A minibinder against mannose/fructose/sorbose PTS transporter subunit IIA

The starting design was a 63-residue minibinder that laid two helices against subunit IIA of a mannose/fructose/sorbose PTS transporter. All structures and effects on binding described here were computed by a prediction model, not measured at the bench.

Target sequence: MECFIMVVAHGRLANEFLATLDMLIGQQIDISAIDFMPGENLECLIKKLDKPVKAVDLAIPILFIVDMVSGSPFNACSFYVKNRKQTKLVAGANIPMLVNLLMDRDDVENIEELSEMAMTTGRNAIKNL

Starting design: PSMIIKILRKTIHELTIELRQAWKADRANPGDKKIEARIEDLLATRRILKKKLREELVKEYMN

Folding the sequences together gives this model.
């Protein structure tokens, strides 16, 4: 399916996720990283998200991927999910989640199925060995 | 990475650009069967190449 993925996380983690994806599966398009840096607050982060989010055509679904359930990345993305159609949010990102999302996003037909696939593949990658 | 991985990455990237253009055309021409068929062909080709890329990555990085 056509979609845009927006990774939002504390520190430099979002950009390091994209760098690691580039190493593993090559350059990806229709994905962005937004870092929440020390000294920033929720208002700063929402302002940082505004231009990238508005650049995505309203017909194109957005999946927000954040590092953890609480904190400014989660809260800023929750604001957009509440106020933009065709958006979903998944928290607790890991590399297998993101790899599977980018490799298999054409196997689903809507943002609800995409968010469920991200959650399922992320969970299944966590193992007690 | 191996040469096959580099070729697969490049080909998938090029197909992704073509697919973005085809989706844009589909939005501008809803219900056009030629555009719909092109999208399906591009998706099917990219899916096959992504499957092969995943297999090659397991051999090199994920094993």
């Amino acid at each position: 399916m056509e979609c845009f993925i927006m990774v939002v996380a504390h520190g430099r983690l979002a950009n390091e996720f994209l760098a690691t994806l580039d190493m593993l599966i090559g350059q990806q398009i229709d994905i962005s990283a937004i870092d929440f840096m020390p000294g920033e607050n929720l208002e700063c982060l929402i302002k940082k998200l505004d231009k990238p989010v508005k650049a995505v055509d309203l017909a194109i679904p957005i999946l927000f991927i954040v590092d953890m359930v609480s904190g400014s990345p989660f809260n800023a993305c929750s604001f957009y999910v509440k106020n933009r159609k065709q958006t979903k949010l998944v928290a607790g990102a890991n590399i297998p989640m993101l790899v599977n999302l980018l490799m298999d996003r054409d196997d689903v037909e809507n943002i609800e199925e995409l968010s469920e696939m991200a959650m399922t593949t992320g969970r299944n990658a966590i193992k007690n060995l | 990475p191996s040469m096959i991985i580099k070729i697969l990455r490049k080909t998938i990237h090029e197909l992704t650009i073509e697919l973005r253009q085809a989706w844009k055309a589909d939005r501008a021409n809803p219900g056009d069967k030629k555009i719909e068929a092109r999208i399906e062909d591009l998706l099917a080709t990219r899916r096959i190449l992504k499957k092969k890329l995943r297999e090659e990555l397991v051999k090199e990085y994920m094993n």

On the binder's first helix, Arg9, His13, Thr16 and Arg20 followed the target from Met23 to Asp30, while Trp23 and Arg27 reached its N-terminus. On the second, Leu43, Arg46, Arg47, Lys50, Leu53 and Arg54 faced the target helix carrying Met103, Asp104, Asp106 and Asp107. Each candidate made two replacements in the template, meaning the best design so far.

The first candidate carried R46H and R54P. Arg46 had paired with target Asp106, close to target Arg105. Arg54 had hydrogen-bonded to the target's Asn100, lain against Met103 and formed a salt bridge with Asp104. Predicted binding was sharply down, and the binder could not be placed reliably. Proline probably disturbed the second helix, on top of the loss of both arginines.

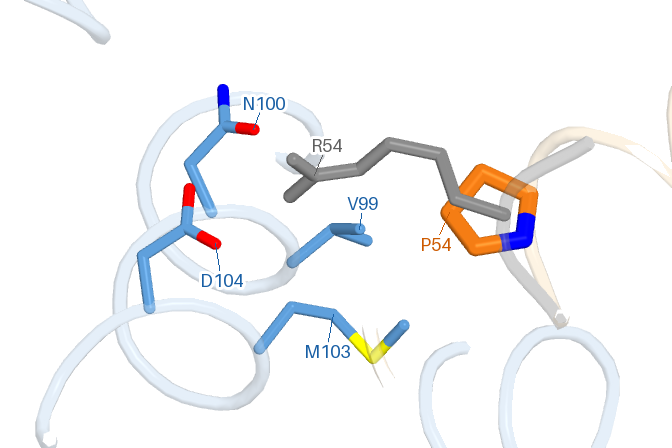
R54P overlaid on the earlier pose near target Val99, Asn100, Met103 and Asp104, with the old side chain gray, the new orange and target residues blue. Dashes in these pictures mark polar contacts in a single prediction; the text counts only contacts that most of the models share.

Next came R46M and L57I, replacing the same Arg46 and a leucine that only grazed target Leu24 and Ile25. The predicted outcome was a gain of affinity, and this became the template. Met46 hardly reached target Asp106, but Ile57 settled against target Ile25, and binder Leu19 and Trp23 closed onto Asp106. Binder Lys50 lost its bond to the target's Leu102 backbone and its proximity to Arg105. Less charge repulsion, better packing or both may have helped.

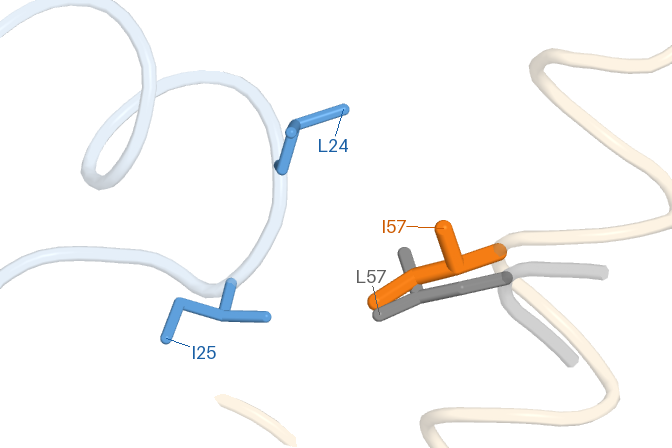
L57I beside target Leu24 and Ile25.

R47Y and K50D changed two basic residues. Arg47 had paired with target Asp107, while Lys50 had paired with target Asp106 and both touched Met103 and hydrogen-bonded to its backbone. Against the template, modelled binding was far worse. No dependable pose emerged, plausibly because two salt bridges were removed and a carboxylate now faced an acidic surface.

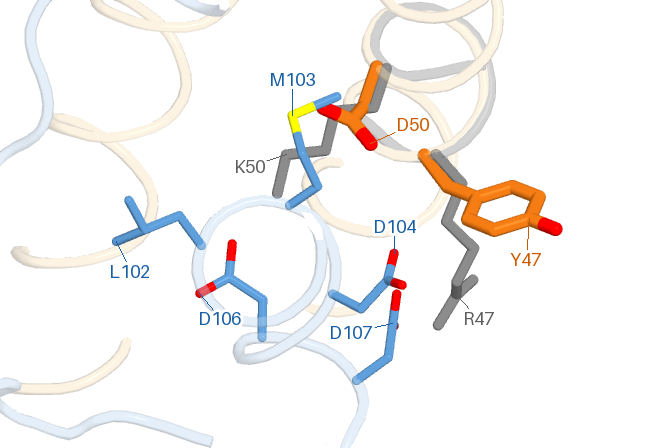
K50D and R47Y overlaid on the earlier pose, with target Met103, Asp106 and Asp107.

L53F and R54E altered neighbours that both rested on target Met103, the arginine also holding Asn100 and Asp104. The prediction put binding well down. The binder adopted a different pose, with Phe53 on target Ile29 and Glu54 lacking a steady partner. Repulsion from target Asp104 or the ring's bulk could have displaced it.

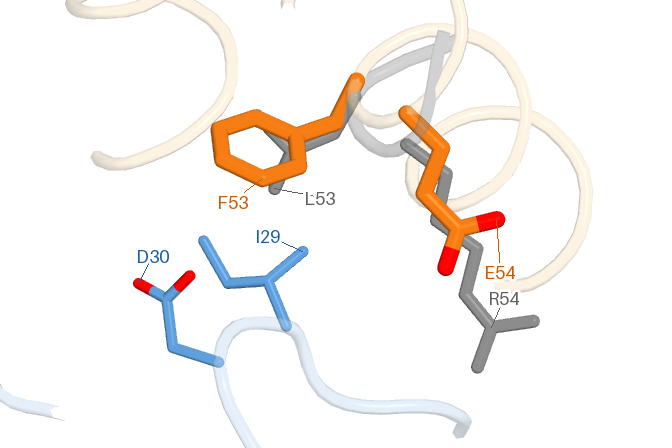
R54E and L53F near target Ile29 and Asp30, with the old binder overlaid on the new pose.

L43Y and R54Q replaced a leucine lying against target Asp106 and the arginine paired with target Asp104. A large loss of affinity was predicted, and the placement became uncertain. Glutamine can hydrogen-bond but cannot form a salt bridge, and tyrosine may have crowded the interface.

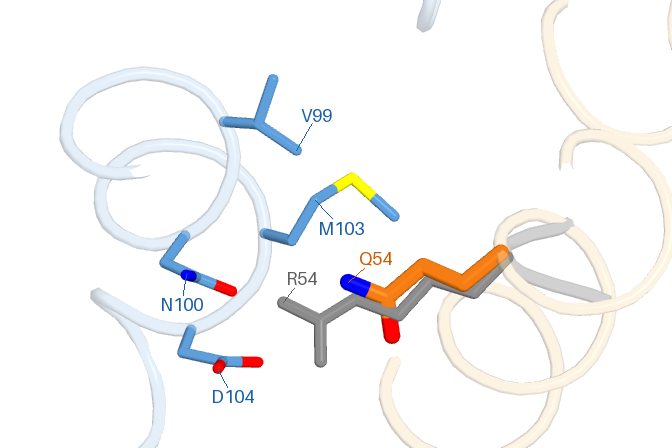
R54Q with target Val99, Asn100, Met103 and Asp104.

R47K and R54Y exchanged the arginines paired with target Asp107 and Asp104. This candidate was predicted to bind worse than the template. Lys47 kept its salt bridge, but Tyr54 merely brushed target Met103. Binder Leu19 and Trp23 left target Asp106, and binder Lys50 lost its backbone bond, although Arg20 gained contact with target Ile29. The ring apparently could not stand in for arginine's polar network.

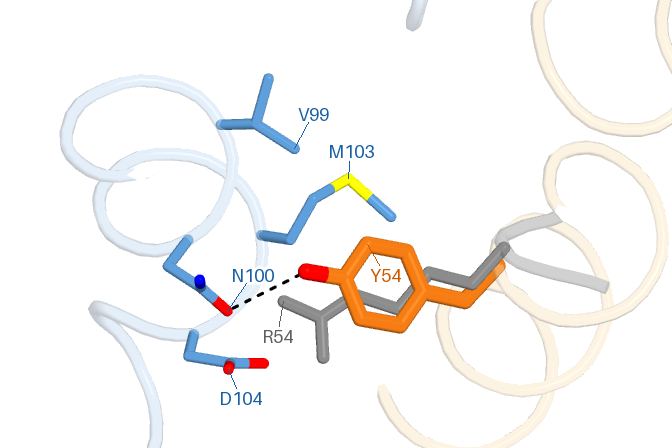
R54Y with target Val99, Asn100, Met103 and Asp104.

On the first helix, T16G and L19F changed residues touching target Ile29 and Asp106, respectively. Computed binding fell steeply, leaving no trustworthy pose. Glycine removes a packing surface and tends to weaken helices, and phenylalanine may have been too bulky.

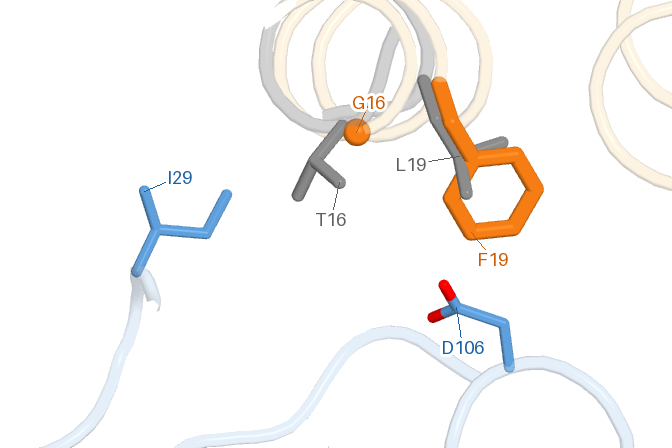
L19F and T16G with target Ile29 and Asp106.

R27M and R47K replaced the salt-bridge partners of target Glu2 and Asp107. The expected result was a loss of affinity. Met27 found no lasting contact, and Lys47 scarcely reached Asp107. Since lysine had held that bridge in an earlier candidate, it seemed a possible but less dependable partner than arginine.

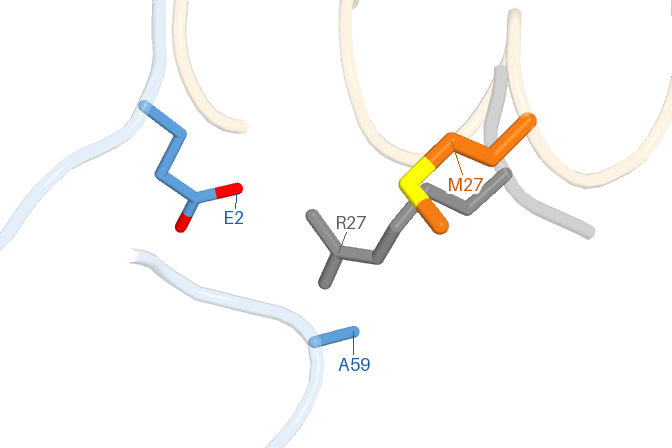
R27M with target Glu2 and Ala59.

R9Y was then combined with L19F. Arg9 had hydrogen-bonded to the backbone of target Met23 and Leu24 and lain along Ile25 and Gly26, while Leu19 had touched target Asp106. Modelled binding was much worse than the template's, with no settled placement. Tyrosine probably could not reproduce those bonds, though L19F had now appeared in two large losses.

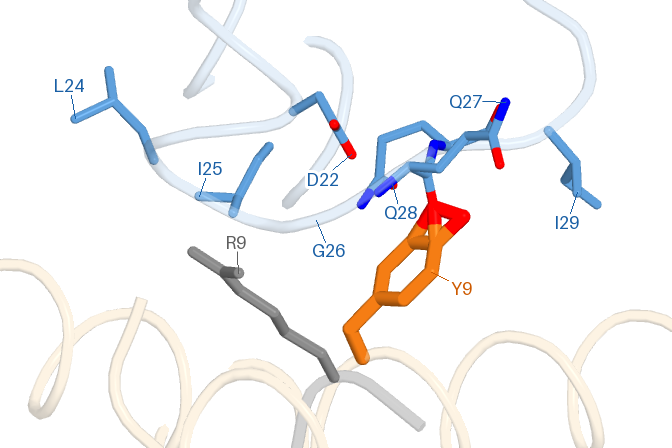
R9Y beside target Asp22 and Leu24 through Ile29.

R9Y and K50I changed residues bonded to the target backbone at Met23 and Leu24 and at Met103. Binding was predicted to drop heavily. The pose was unresolved, perhaps because each helix lost an anchor. Isoleucine's side chain offers neither lysine's charge nor a hydrogen-bond donor.

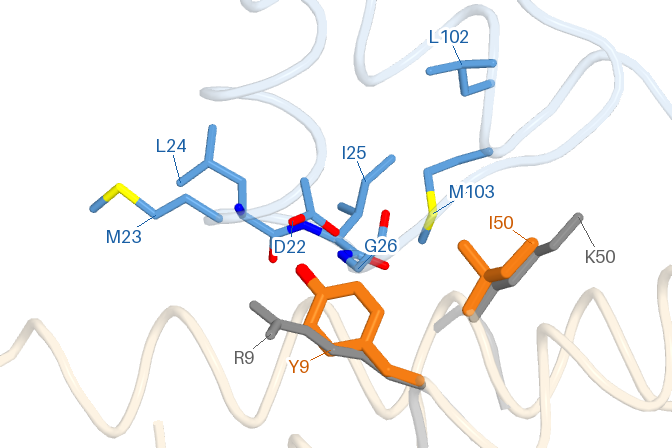
R9Y and K50I overlaid on the earlier pose, with target Asp22 through Gly26, Leu102 and Met103.

A22V and K24R involved two first-helix residues with no consistent target contact. The predicted outcome was a gain of affinity, and both were carried into the template. Val22 still made no steady contact, while Arg24 formed a salt bridge with target Glu2. Arginine's longer reach is a plausible explanation, though an indirect contribution from valine cannot be excluded.

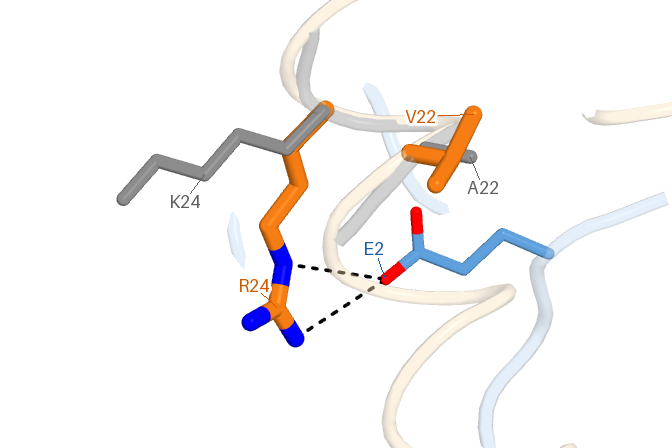
K24R and A22V with target Glu2.

K50Y and R54H replaced the pair that lay on target Met103 and bridged to Asp106 and Asp104. Compared with the new template, computed binding was far worse, and no convincing pose was found. Two largely uncharged rings were probably a poor match for this acidic helix.

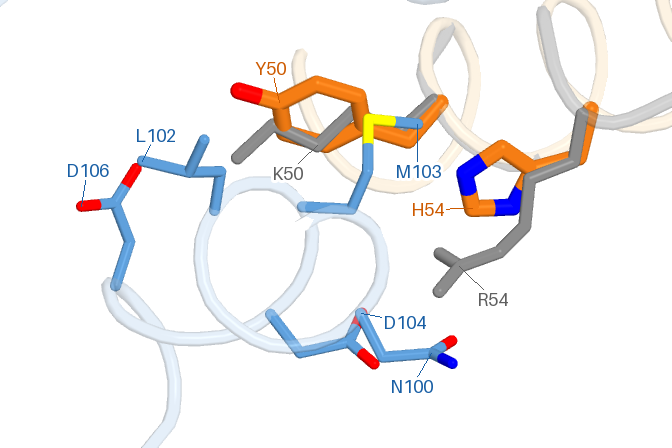
K50Y and R54H overlaid on the earlier pose, with target Asn100, Met103, Asp104 and Asp106.

R9M and K50I returned to the residues bonded to the backbone of target Met23, Leu24 and Met103. Predicted binding was sharply down, with the binder's position undetermined. Neither new side chain can donate a hydrogen bond, which likely mattered at one or both sites.

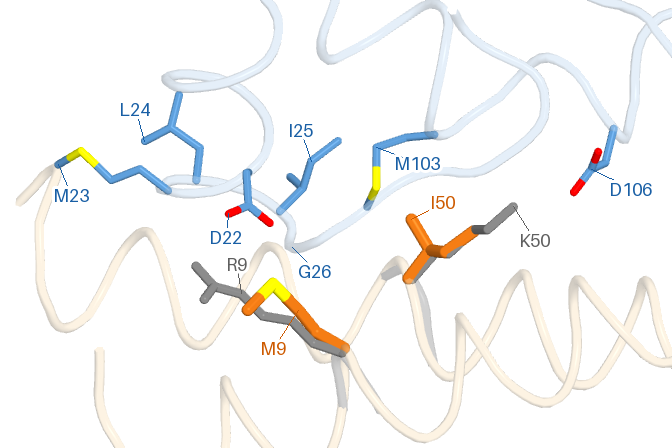
R9M and K50I overlaid on the earlier pose, with target Asp22 through Gly26, Met103 and Asp106.

T16V and L19K altered the residues resting on target Ile29 and Asp106. The prediction was a large loss of affinity. Yet both contacts survived, and Lys19 added a salt bridge to Asp106. Meanwhile binder Arg20, which in this template paired with target Asp106 and lay by Glu2 and Arg105, lost those contacts. Lysine may have displaced its neighbour, but the contacts hardly explain so large a drop.

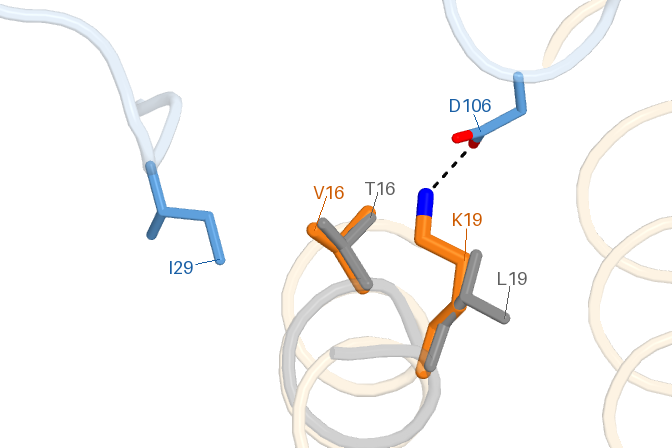
L19K and T16V with target Ile29 and Asp106.

I57L and Y61F came next. Ile57 had touched target Ile25, and Tyr61 had covered target Met23 and Leu24 while bonding to the Met23 backbone. Modelled binding was about equivalent, so the template stayed. Leu57 shifted to target Leu24, Phe61 kept the packing without the bond, and binder His13 gained contact with target Gln27. The tyrosine hydroxyl therefore seemed dispensable.

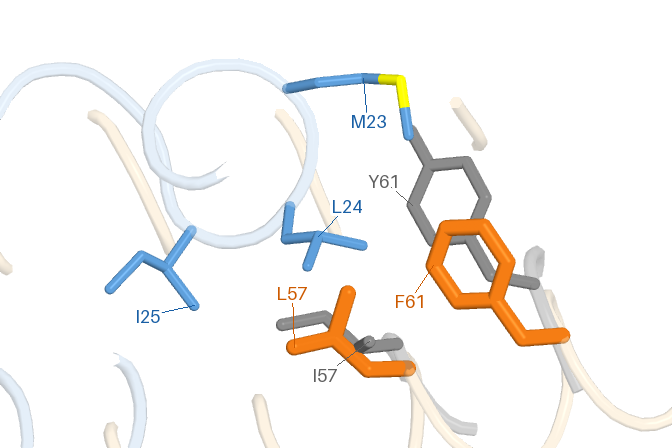
Y61F and I57L with target Met23, Leu24 and Ile25.

I5L and R9Q changed an isoleucine with no regular partner and the arginine bonded to target Met23 and Leu24. Predicted binding was up, and both replacements were kept. Gln9 preserved the two backbone bonds and the packing on target Ile25 and Gly26, while Leu5 just brushed target Leu24. Binder His13 met target Gln27, binder Leu53 took over from Ile57 on target Ile25, and Tyr61 lost its hydrogen bond. This suggested that position 9 needed a suitably placed donor more than a charge, although neither replacement was tested alone.

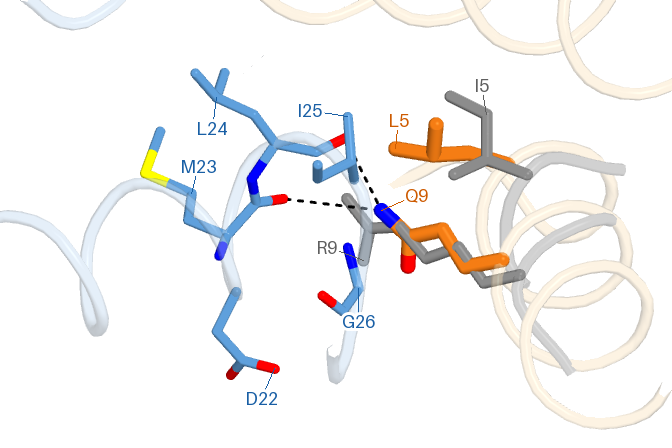
R9Q and I5L with target Asp22 through Gly26.

That candidate was the best overall, carrying I5L, R9Q, A22V, K24R, R46M and L57I. It was predicted to bind far better than the start, with a confidently modelled interface, although Arg24's salt bridge was no longer among its steady contacts.

Final design: PSMILKILQKTIHELTIELRQVWRADRANPGDKKIEARIEDLLATMRILKKKLREEIVKEYMN

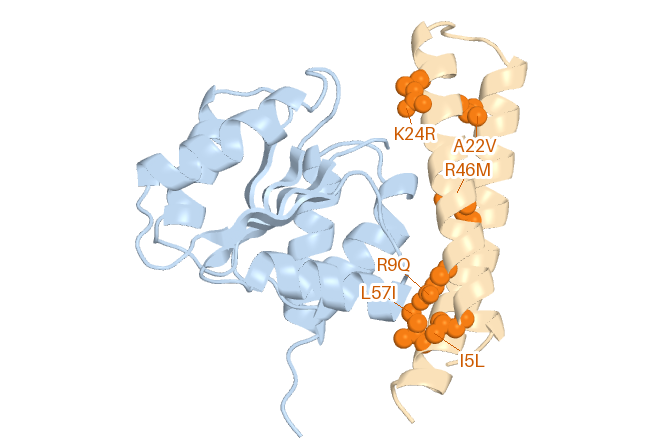
The final complex, with the target pale blue, the binder pale orange and side chains that differ from the start as orange spheres.

Against the target's acidic helix, the predictions favored binder Arg47, Lys50 and Arg54, paired with Asp107, Asp106 and Asp104. Around them they favored uncharged packing from Leu19, Trp23, Leu43 and Leu53, and they accepted methionine at 46, where arginine had sat near target Arg105. Along the first helix, they favored glutamine or arginine at 9 to bond to the target backbone, and retained His13 on target Gln27, Thr16 on target Ile29, and Arg20 and Arg27 for target Asp30 and Glu2. An aliphatic residue at 57 and an aromatic one at 61 suited the target's hydrophobic patch from Met23 to Ile25.

Because replacements came in pairs, individual blame remained uncertain. Still, the predictions argued against removing the positive charge at binder positions 27, 50 or 54, putting tyrosine or methionine at 9, putting phenylalanine or lysine at 19, and introducing proline or glycine into the contact helices.